Tuning a minibinder against ribosomal protein S18-alanine N-acetyltransferase

A glutamine on one of the target's strands offers both its backbone and its side chain to the binder. The target is ribosomal protein S18-alanine N-acetyltransferase from Bacillota, and the binder is a 91-residue minibinder. Every structure and outcome here is computed; none comes from an experiment.

Target sequence: MFKIRKMIYSDIDLISELERKIFKNPWSYESFKSALNNEYAHYFVVEKNNDLIGYFGMIIVLDECQIHNIGIIEEEQNQGYGNKIMQYIVDYCKENNIKYISLEVREYNFKAIHLYSKFGFKKMSRINGYYTNPSEDGLLMRLDIGEKFERIENSSYRNVM

Starting binder sequence: MKNLNLGIRFTSKDGNFQWAKISRDGVRAIDSEGNEVLSEEEIKQIEKIAEKYYDASPEKITDIFAAFKLYLSGKITIEELKEKLEEIDKR

Backbone model:
Amino acid sequence: MFKIRKMIYSDIDLISELERKIFKNPWSYESFKSALNNEYAHYFVVEKNNDLIGYFGMIIVLDECQIHNIGIIEEEQNQGYGNKIMQYIVDYCKENNIKYISLEVREYNFKAIHLYSKFGFKKMSRINGYYTNPSEDGLLMRLDIGEKFERIENSSYRNVM
Amino acid sequence: MKNLNLGIRFTSKDGNFQWAKISRDGVRAIDSEGNEVLSEEEIKQIEKIAEKYYDASPEKITDIFAAFKLYLSGKITIEELKEKLEEIDKR
Repeated sequence: MFKIRKMIYSDIDLISELERKIFKNPWSYESFKSALNNEYAHYFVVEKNNDLIGYFGMIIVLDECQIHNIGIIEEEQNQGYGNKIMQYIVDYCKENNIKYISLEVREYNFKAIHLYSKFGFKKMSRINGYYTNPSEDGLLMRLDIGEKFERIENSSYRNVM
Repeated sequence: MKNLNLGIRFTSKDGNFQWAKISRDGVRAIDSEGNEVLSEEEIKQIEKIAEKYYDASPEKITDIFAAFKLYLSGKITIEELKEKLEEIDKR
């Protein structure tokens, strides 16, 4: 039973624990709390059978959305949830009259890049040394809302700030 | 107690997709071809403004991000940016 819902304050302890398992440079409890209090920040949790398995967040300013965080615990990856998360984000942005969805991704994260590309995201630029620990270039990718895309399956990805 | 480190994706007033980094390590912005789009004078201006907020508390970071994005997108002036940041700082 897969479900996406708005993140609430009572989720933060468990999400912080998942965050430390998923990412090398994890967000703090205070960072999540601050995101829930911010009008630009839109944060969601991903549940399977009432268990939190991941979360994602985006910042919306004007008519543009930046995806900041997408994380699914390792044992739940490759179950098609990345595809479902991306579809939810696109639908959410359409309902909010957003024109552009953008993200940054490690240049060698081929699984995530493949997923984004199948949704119609295009590589816009490369940023030398964007990521640290370890050092890696970043790719900027953008989806223009209104472009056609196809659903894809069995993808997982990470997006770290 | 670190680190304003903003990666801001924005559409310039001319409609061009651009990316800016605003951090303690410096300010830069590039277009989709990787060309630098800010003059040294603009960089120094933004650095001087951002300098006050490098140690901003976590609850202010997203509002600071949004203020800089509005400025870079051409929606507010640099004076309006300063006013927004001072308002955020007072919280």

The binder's first strand makes backbone hydrogen bonds to that glutamine, Gln66, and to target Glu64. Its second strand rests against a patch around target Leu140, while its second helix runs from target Ser34 across to target Leu62. Each step applies one or more changes to the working design, meaning the best one so far.

Step 1. Is a gain, a loss or no change predicted from Phe10Tyr?

Result: A gain, and Tyr10 is carried forward. On the binder's first strand, both rings only graze target Glu64. Binder Phe65 picks up packing against target Val61, but the contacts at position 10 do not explain why an added hydroxyl helps.

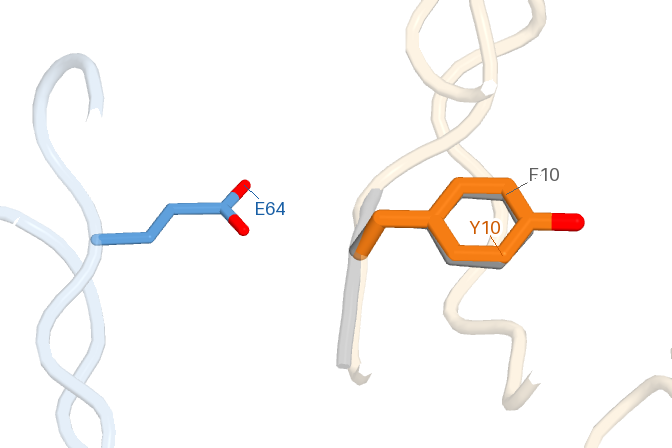
Phe10Tyr beside target Glu64, with the old side chain gray, the new one orange and the target blue. Only one of the repeated predictions is pictured each time, with dashes for its possible hydrogen bonds; the text counts only contacts that most of the models share.

Step 2. Are Phe17Arg and Pro58Val together expected to be deleterious to binding?

Result: Yes, severely, and both are dropped. Phe17, on the binder's second strand, packs against target Met124, Leu140 and Arg142, while Pro58, on its second helix, merely brushes target Ser31. The variant cannot be placed reliably on the target. A positive charge may suit that largely hydrophobic patch poorly, especially beside another arginine, but either change could be responsible.

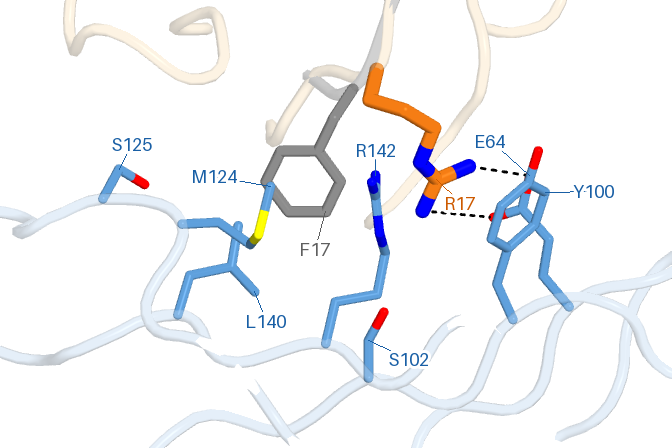
Phe17Arg with target residues including Met124, Leu140 and Arg142.

Step 3. Can you tell whether Phe65Thr compromises predicted binding?

Result: It does, badly, so Phe65 stays. From the binder's second helix, the ring lies against target Ile59, Val61 and Gln66. With threonine, no dependable arrangement of the complex emerges. The small polar side chain probably cannot cover the surface that the ring buries.

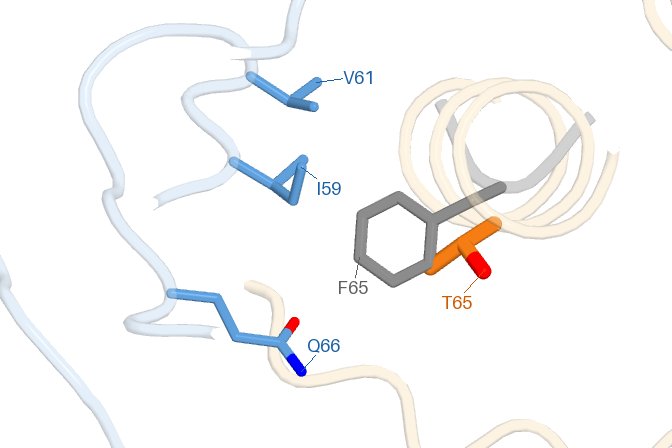
Phe65Thr with target Ile59, Val61 and Gln66.

Step 4. Where does the Ser73Phe variant land relative to the working design?

Result: Far below it in the prediction, and it is set aside. Serine, on the binder's second helix, hardly reaches target Leu62, whereas phenylalanine packs against it. Binder Thr11 also gains contacts with target Tyr100 and Arg142, but binder Phe65 and Ala66 both lose target Val61. The bulky ring may win its contact by unseating the helix.

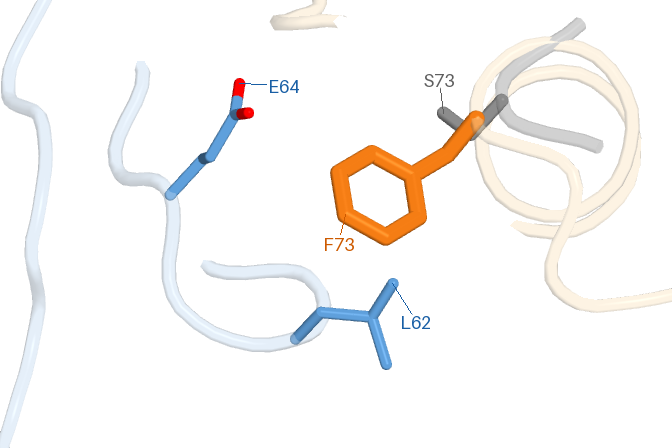
Ser73Phe near target Leu62 and Glu64.

Step 5. Is modelled binding diminished in the Ala66Arg variant?

Result: No, it is about the same, and the working design keeps Ala66. Both side chains pack from the binder's second helix against target Tyr40 and Val61, and arginine adds a hydrogen bond to that tyrosine. Binder Arg9 gains a hydrogen bond to the backbone of target Ile67, while binder Leu70 loses target Val61. These effects may cancel.

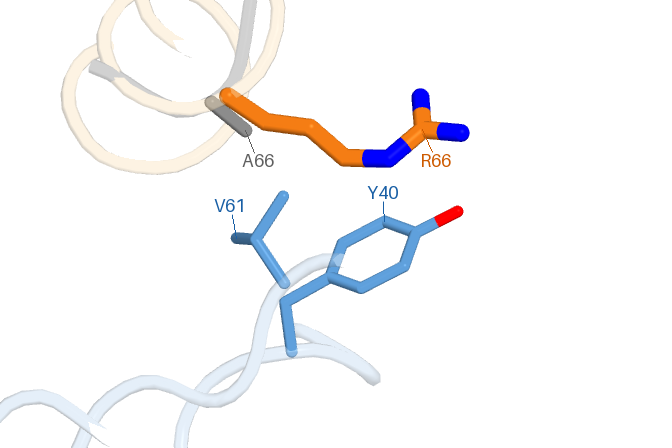
Ala66Arg with target Tyr40 and Val61.

Step 6. Should we expect a gain, a loss or no change from Ser23Asn with Thr62Ile?

Result: A large predicted gain, and both join the working design. Position 23, on the binder's second strand, has no lasting target contact before or after. On the second helix, Thr62 packs against target Asn38 and Ile59; isoleucine keeps these and adds target Ala35 and Tyr40. A larger hydrophobic side chain plausibly fills this space better, though neither change is tested alone.

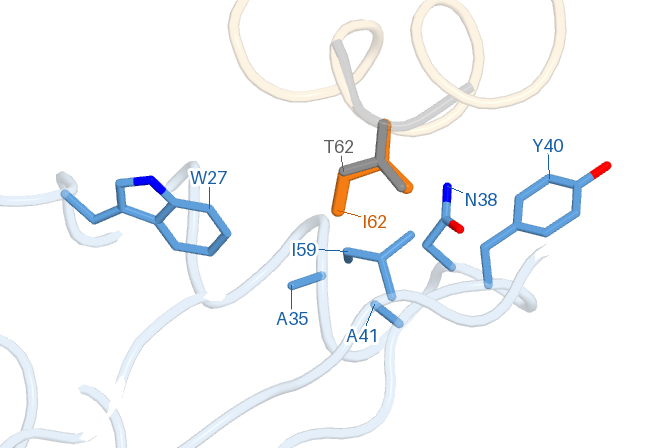
Thr62Ile among target residues including Ala35, Asn38, Tyr40 and Ile59.

Step 7. Is Pro58Met predicted to be deleterious to binding?

Result: Yes, and Pro58 stays. Either residue only skims target Ser31 and Ser34, so the contacts leave the loss unexplained. Proline's rigidity may help shape this part of the binder's second helix.

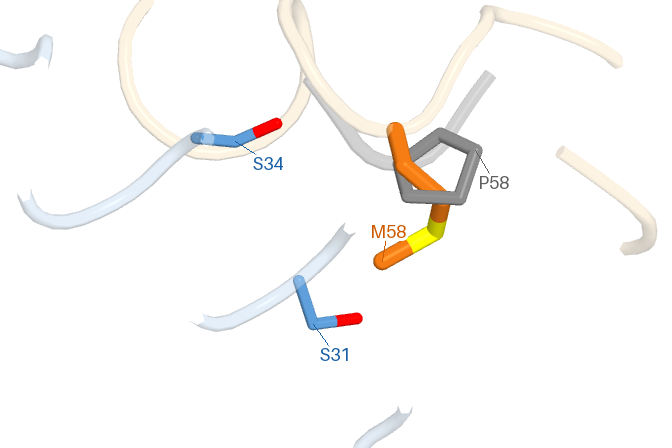
Pro58Met near target Ser31 and Ser34.

Step 8. Would you say Ile8Leu compromises computed binding?

Result: Yes, greatly, and the change is discarded. Both isomers sit on the binder's first strand and scarcely meet target Gln66. Farther away, binder Ile62 loses its packing against target Tyr40. The local contacts offer no explanation, but isoleucine's branching close to the backbone favors strands and may steady this one.

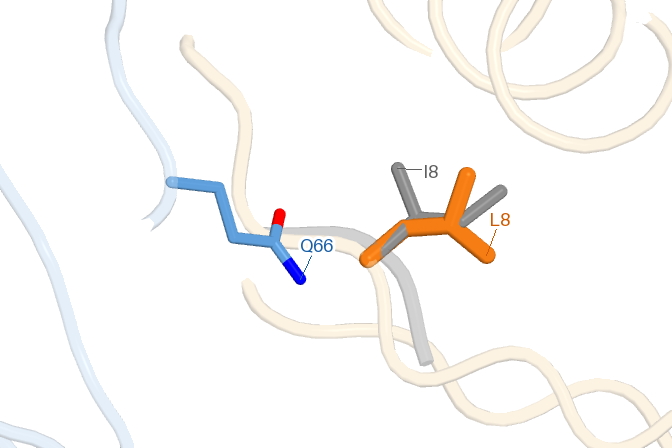
Ile8Leu beside target Gln66.

Step 9. Where is the Ala66Leu variant predicted to land against the working design?

Result: Far below it, so Ala66 remains. In the working design alanine packs against target Tyr40, and leucine reaches target Val61 as well. Binder Trp19 gains a hydrogen bond to target Glu104, but binder Ile62 loses target Tyr40 and binder Leu70 loses target Val61. Since arginine is tolerated here in an earlier design, size alone seems an unlikely cause. Branched leucine may crowd its neighbors where a flexible chain can bend away.

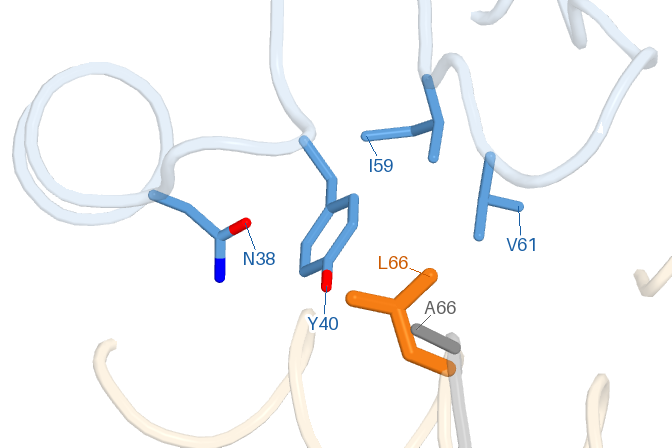
Ala66Leu with target Asn38, Tyr40, Ile59 and Val61.

Step 10. Is predicted binding diminished in the Trp19Met variant?

Result: Yes, it is diminished, and Trp19 is retained. On the binder's second strand, tryptophan spans target Ile127, Tyr130 and Leu140. Methionine keeps the two aliphatic partners but misses the tyrosine, suggesting that this patch rewards a broad aromatic surface.

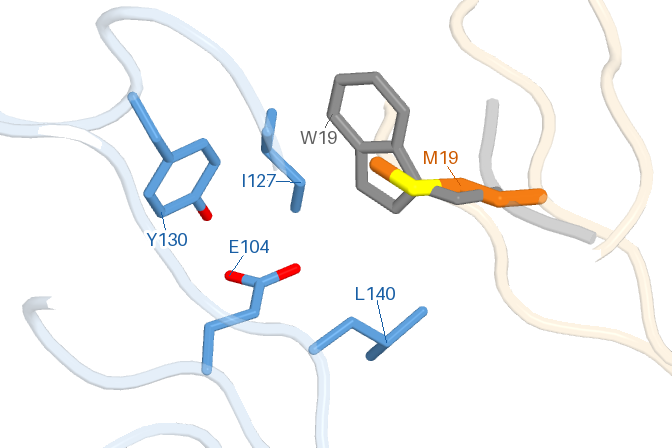
Trp19Met with target Glu104, Ile127, Tyr130 and Leu140.

Step 11. Gain, loss or no change from Ile8Leu combined with Asp63Pro?

Result: A large predicted loss, and neither is kept. Asp63, on the binder's second helix, hydrogen-bonds to target Asn38, which proline only brushes. Binder position 8 gives up its faint contact with target Gln66. Binder Phe17, Trp19 and Ile62 also lose target Leu140, Tyr130 and Tyr40, respectively. Proline could disturb the helix, but Ile8Leu is very costly alone, so proline's share is unknown.

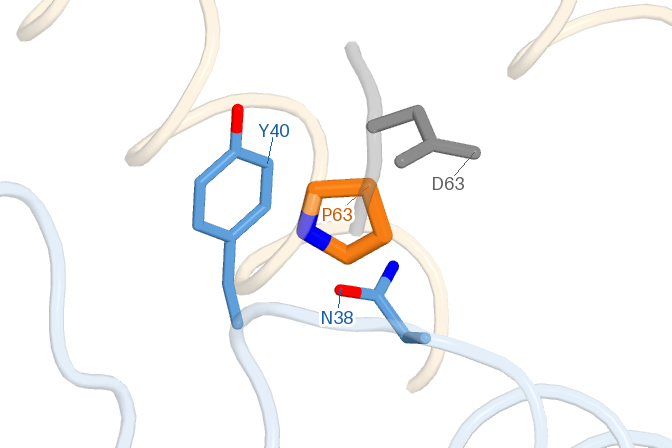
Asp63Pro near target Asn38 and Tyr40.

Step 12. Is Arg9Gln deleterious to modelled binding?

Result: No, it is advantageous, and Gln9 is carried forward. Arginine, on the binder's first strand, packs against target Gln66, Ser102, Leu103 and Glu104, with a hydrogen bond to the serine and a salt bridge to the glutamate. Glutamine preserves the backbone bond to target Gln66, packs against target Gln66, Ser102 and Leu140, and hydrogen-bonds to target Glu104 and the backbone of target Leu103. Binder Phe65 gains target His68, while binder Ile62 loses target Tyr40. The shorter amide seems to fit well enough to outweigh the lost charge pair.

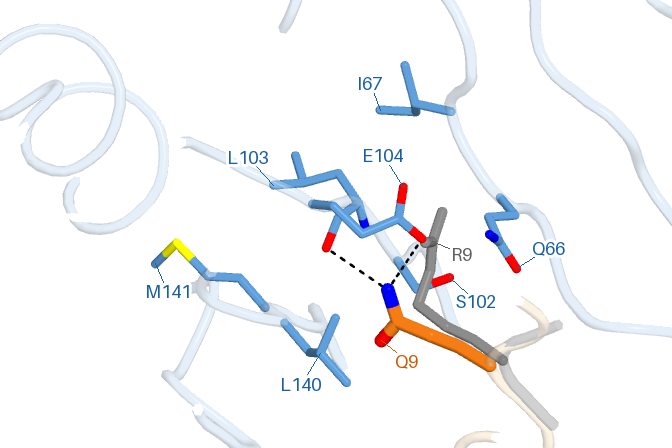
Arg9Gln among target residues including Gln66, Ser102, Leu103, Glu104 and Leu140.

Step 13. Can you tell whether Glu59Pro with Phe65Lys compromises predicted binding?

Result: It does, and both are dropped. On the binder's second helix, proline keeps Glu59's backbone hydrogen bond to target Ser34 and adds packing there. Lysine trades the ring's packing against target Ile59, Gln66 and His68 for a hydrogen bond to that glutamine, and binder Gly7 and Gln9 lose their backbone bonds to it. Losing the ring is a plausible cause, as with Phe65Thr, but the two changes are not separated.

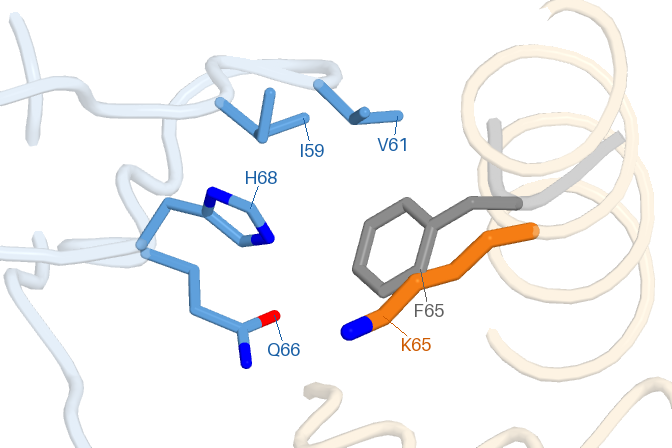
Phe65Lys with target Ile59, Val61, Gln66 and His68.

Step 14. Where does the prediction place Tyr10Asp relative to the working design?

Result: Far below it, so Tyr10 stays. Tyrosine grazes target Glu64, whereas aspartate grazes target Arg142, and the binder shifts on the target. Binder Asn5 now meets target Tyr130, and binder Thr11 meets target Tyr100 and Arg142. However, binder Gln9 loses its hold on target Gln66 and the backbone of target Leu103. Aromatic residues suit strands better than aspartate does, so position 10 may help keep its neighbor aligned.

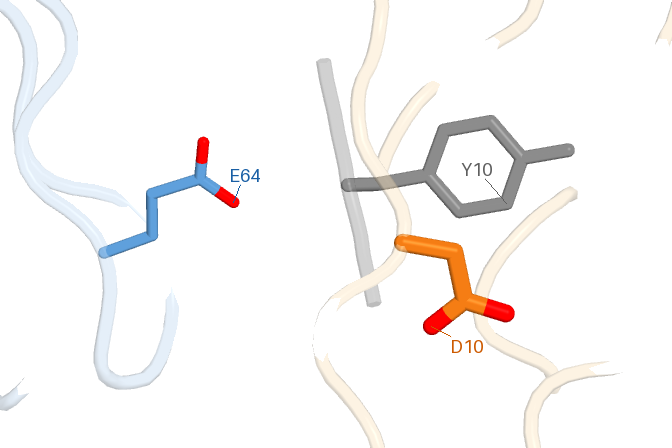
Tyr10Asp beside target Glu64.

Step 15. Is computed binding diminished in the Glu59Asp variant?

Result: No, it is essentially undiminished, though the working design keeps Glu59. Both acids hydrogen-bond to target Ser34 through the backbone, which probably makes side-chain length unimportant. Binder Gln9 loses packing against target Gln66 at no evident cost.

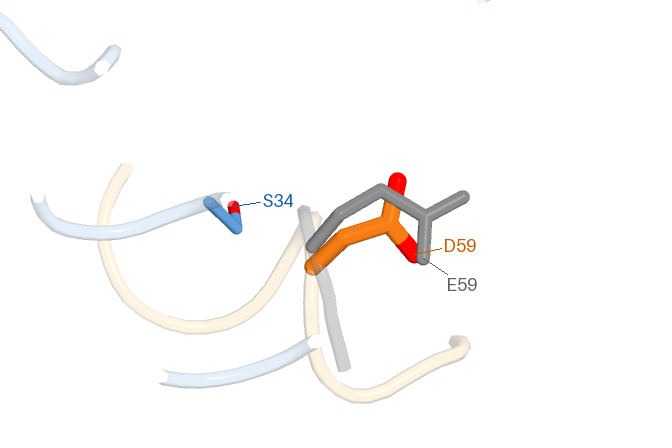
Glu59Asp beside target Ser34.

Step 16. Does Ser73Leu bring a predicted gain, a loss or no change?

Result: No real change, and Ser73 stays. Serine lightly touches target Leu62, and leucine extends that light touch to target Val61 and Glu64. Binder Thr11 gains packing with target Tyr100 and a hydrogen bond to target Arg142, while binder Phe65 loses target His68. Leucine may be easier to accommodate here than a rigid phenyl ring, although the two are tried in different working designs.

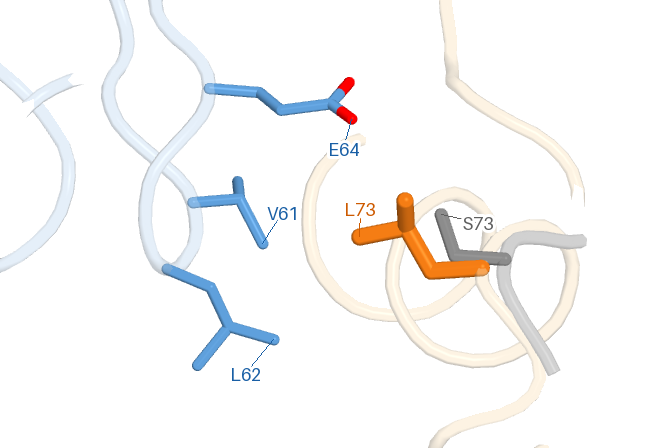
Ser73Leu near target Val61, Leu62 and Glu64.

Step 17. Is Phe17Tyr expected to be deleterious to binding?

Result: No, it is about neutral, and Phe17 is retained. Tyrosine keeps the packing against target Met124 and Arg142 but loses target Leu140, and binder Gln9 stops packing against target Gln66. Either ring appears to serve, with no net benefit from the hydroxyl.

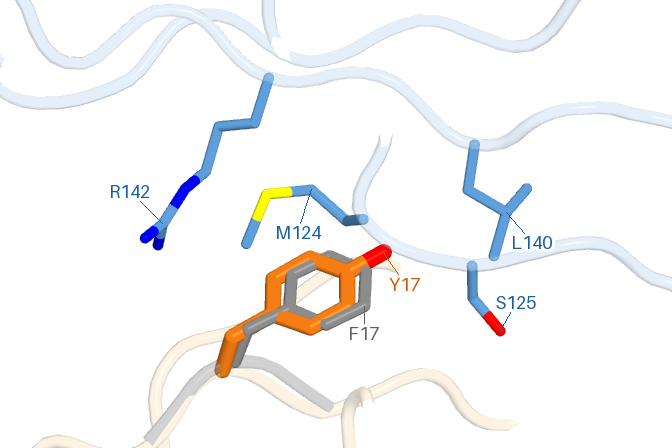
Phe17Tyr with target Met124, Ser125, Leu140 and Arg142.

The best design overall carries Arg9Gln, Phe10Tyr, Ser23Asn and Thr62Ile. It is predicted to be far better than the starting binder, and its interface is modelled with confidence.

Final binder sequence: MKNLNLGIQYTSKDGNFQWAKINRDGVRAIDSEGNEVLSEEEIKQIEKIAEKYYDASPEKIIDIFAAFKLYLSGKITIEELKEKLEEIDKR

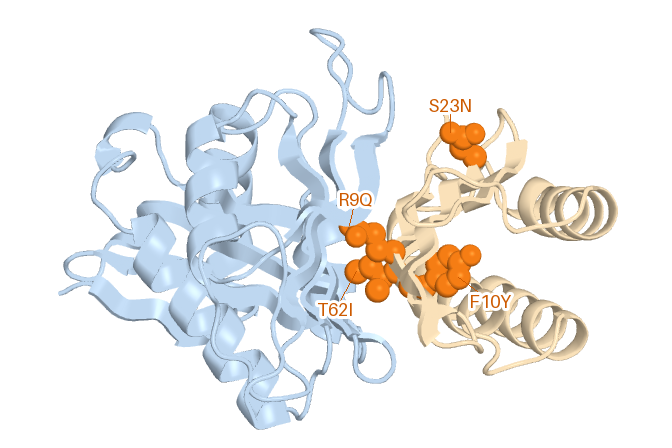
The final complex, with the target pale blue, the binder pale orange and the side chains that differ from the start as orange spheres.

Against this target, the predictions favor a binder strand whose Gly7, Gln9 and Thr11 make backbone hydrogen bonds to target Gln66 and Glu64. They prefer glutamine to arginine at binder position 9, flanked by isoleucine at 8 and tyrosine at 10, even though those neighbors hardly touch the target. On the binder's second strand, they favor an aromatic ring at 17 and tryptophan at 19, covering target Met124, Ile127, Tyr130 and Leu140.

On the binder's second helix, the favored pattern is proline at 58, phenylalanine at 65 and hydrophobic isoleucine at 62, the last tested only alongside Asn23. Binder Asp63 and Lys69 supply polar partners for target Asn38 and Glu64, and binder Leu70 covers target Val61 and Leu62. Aspartate at binder position 59, arginine at 66 and leucine at 73 are tolerated without benefit. The predictions argue against leucine at 8 or 66, aspartate at 10, phenylalanine at 73, and removing the rings at 19 or 65.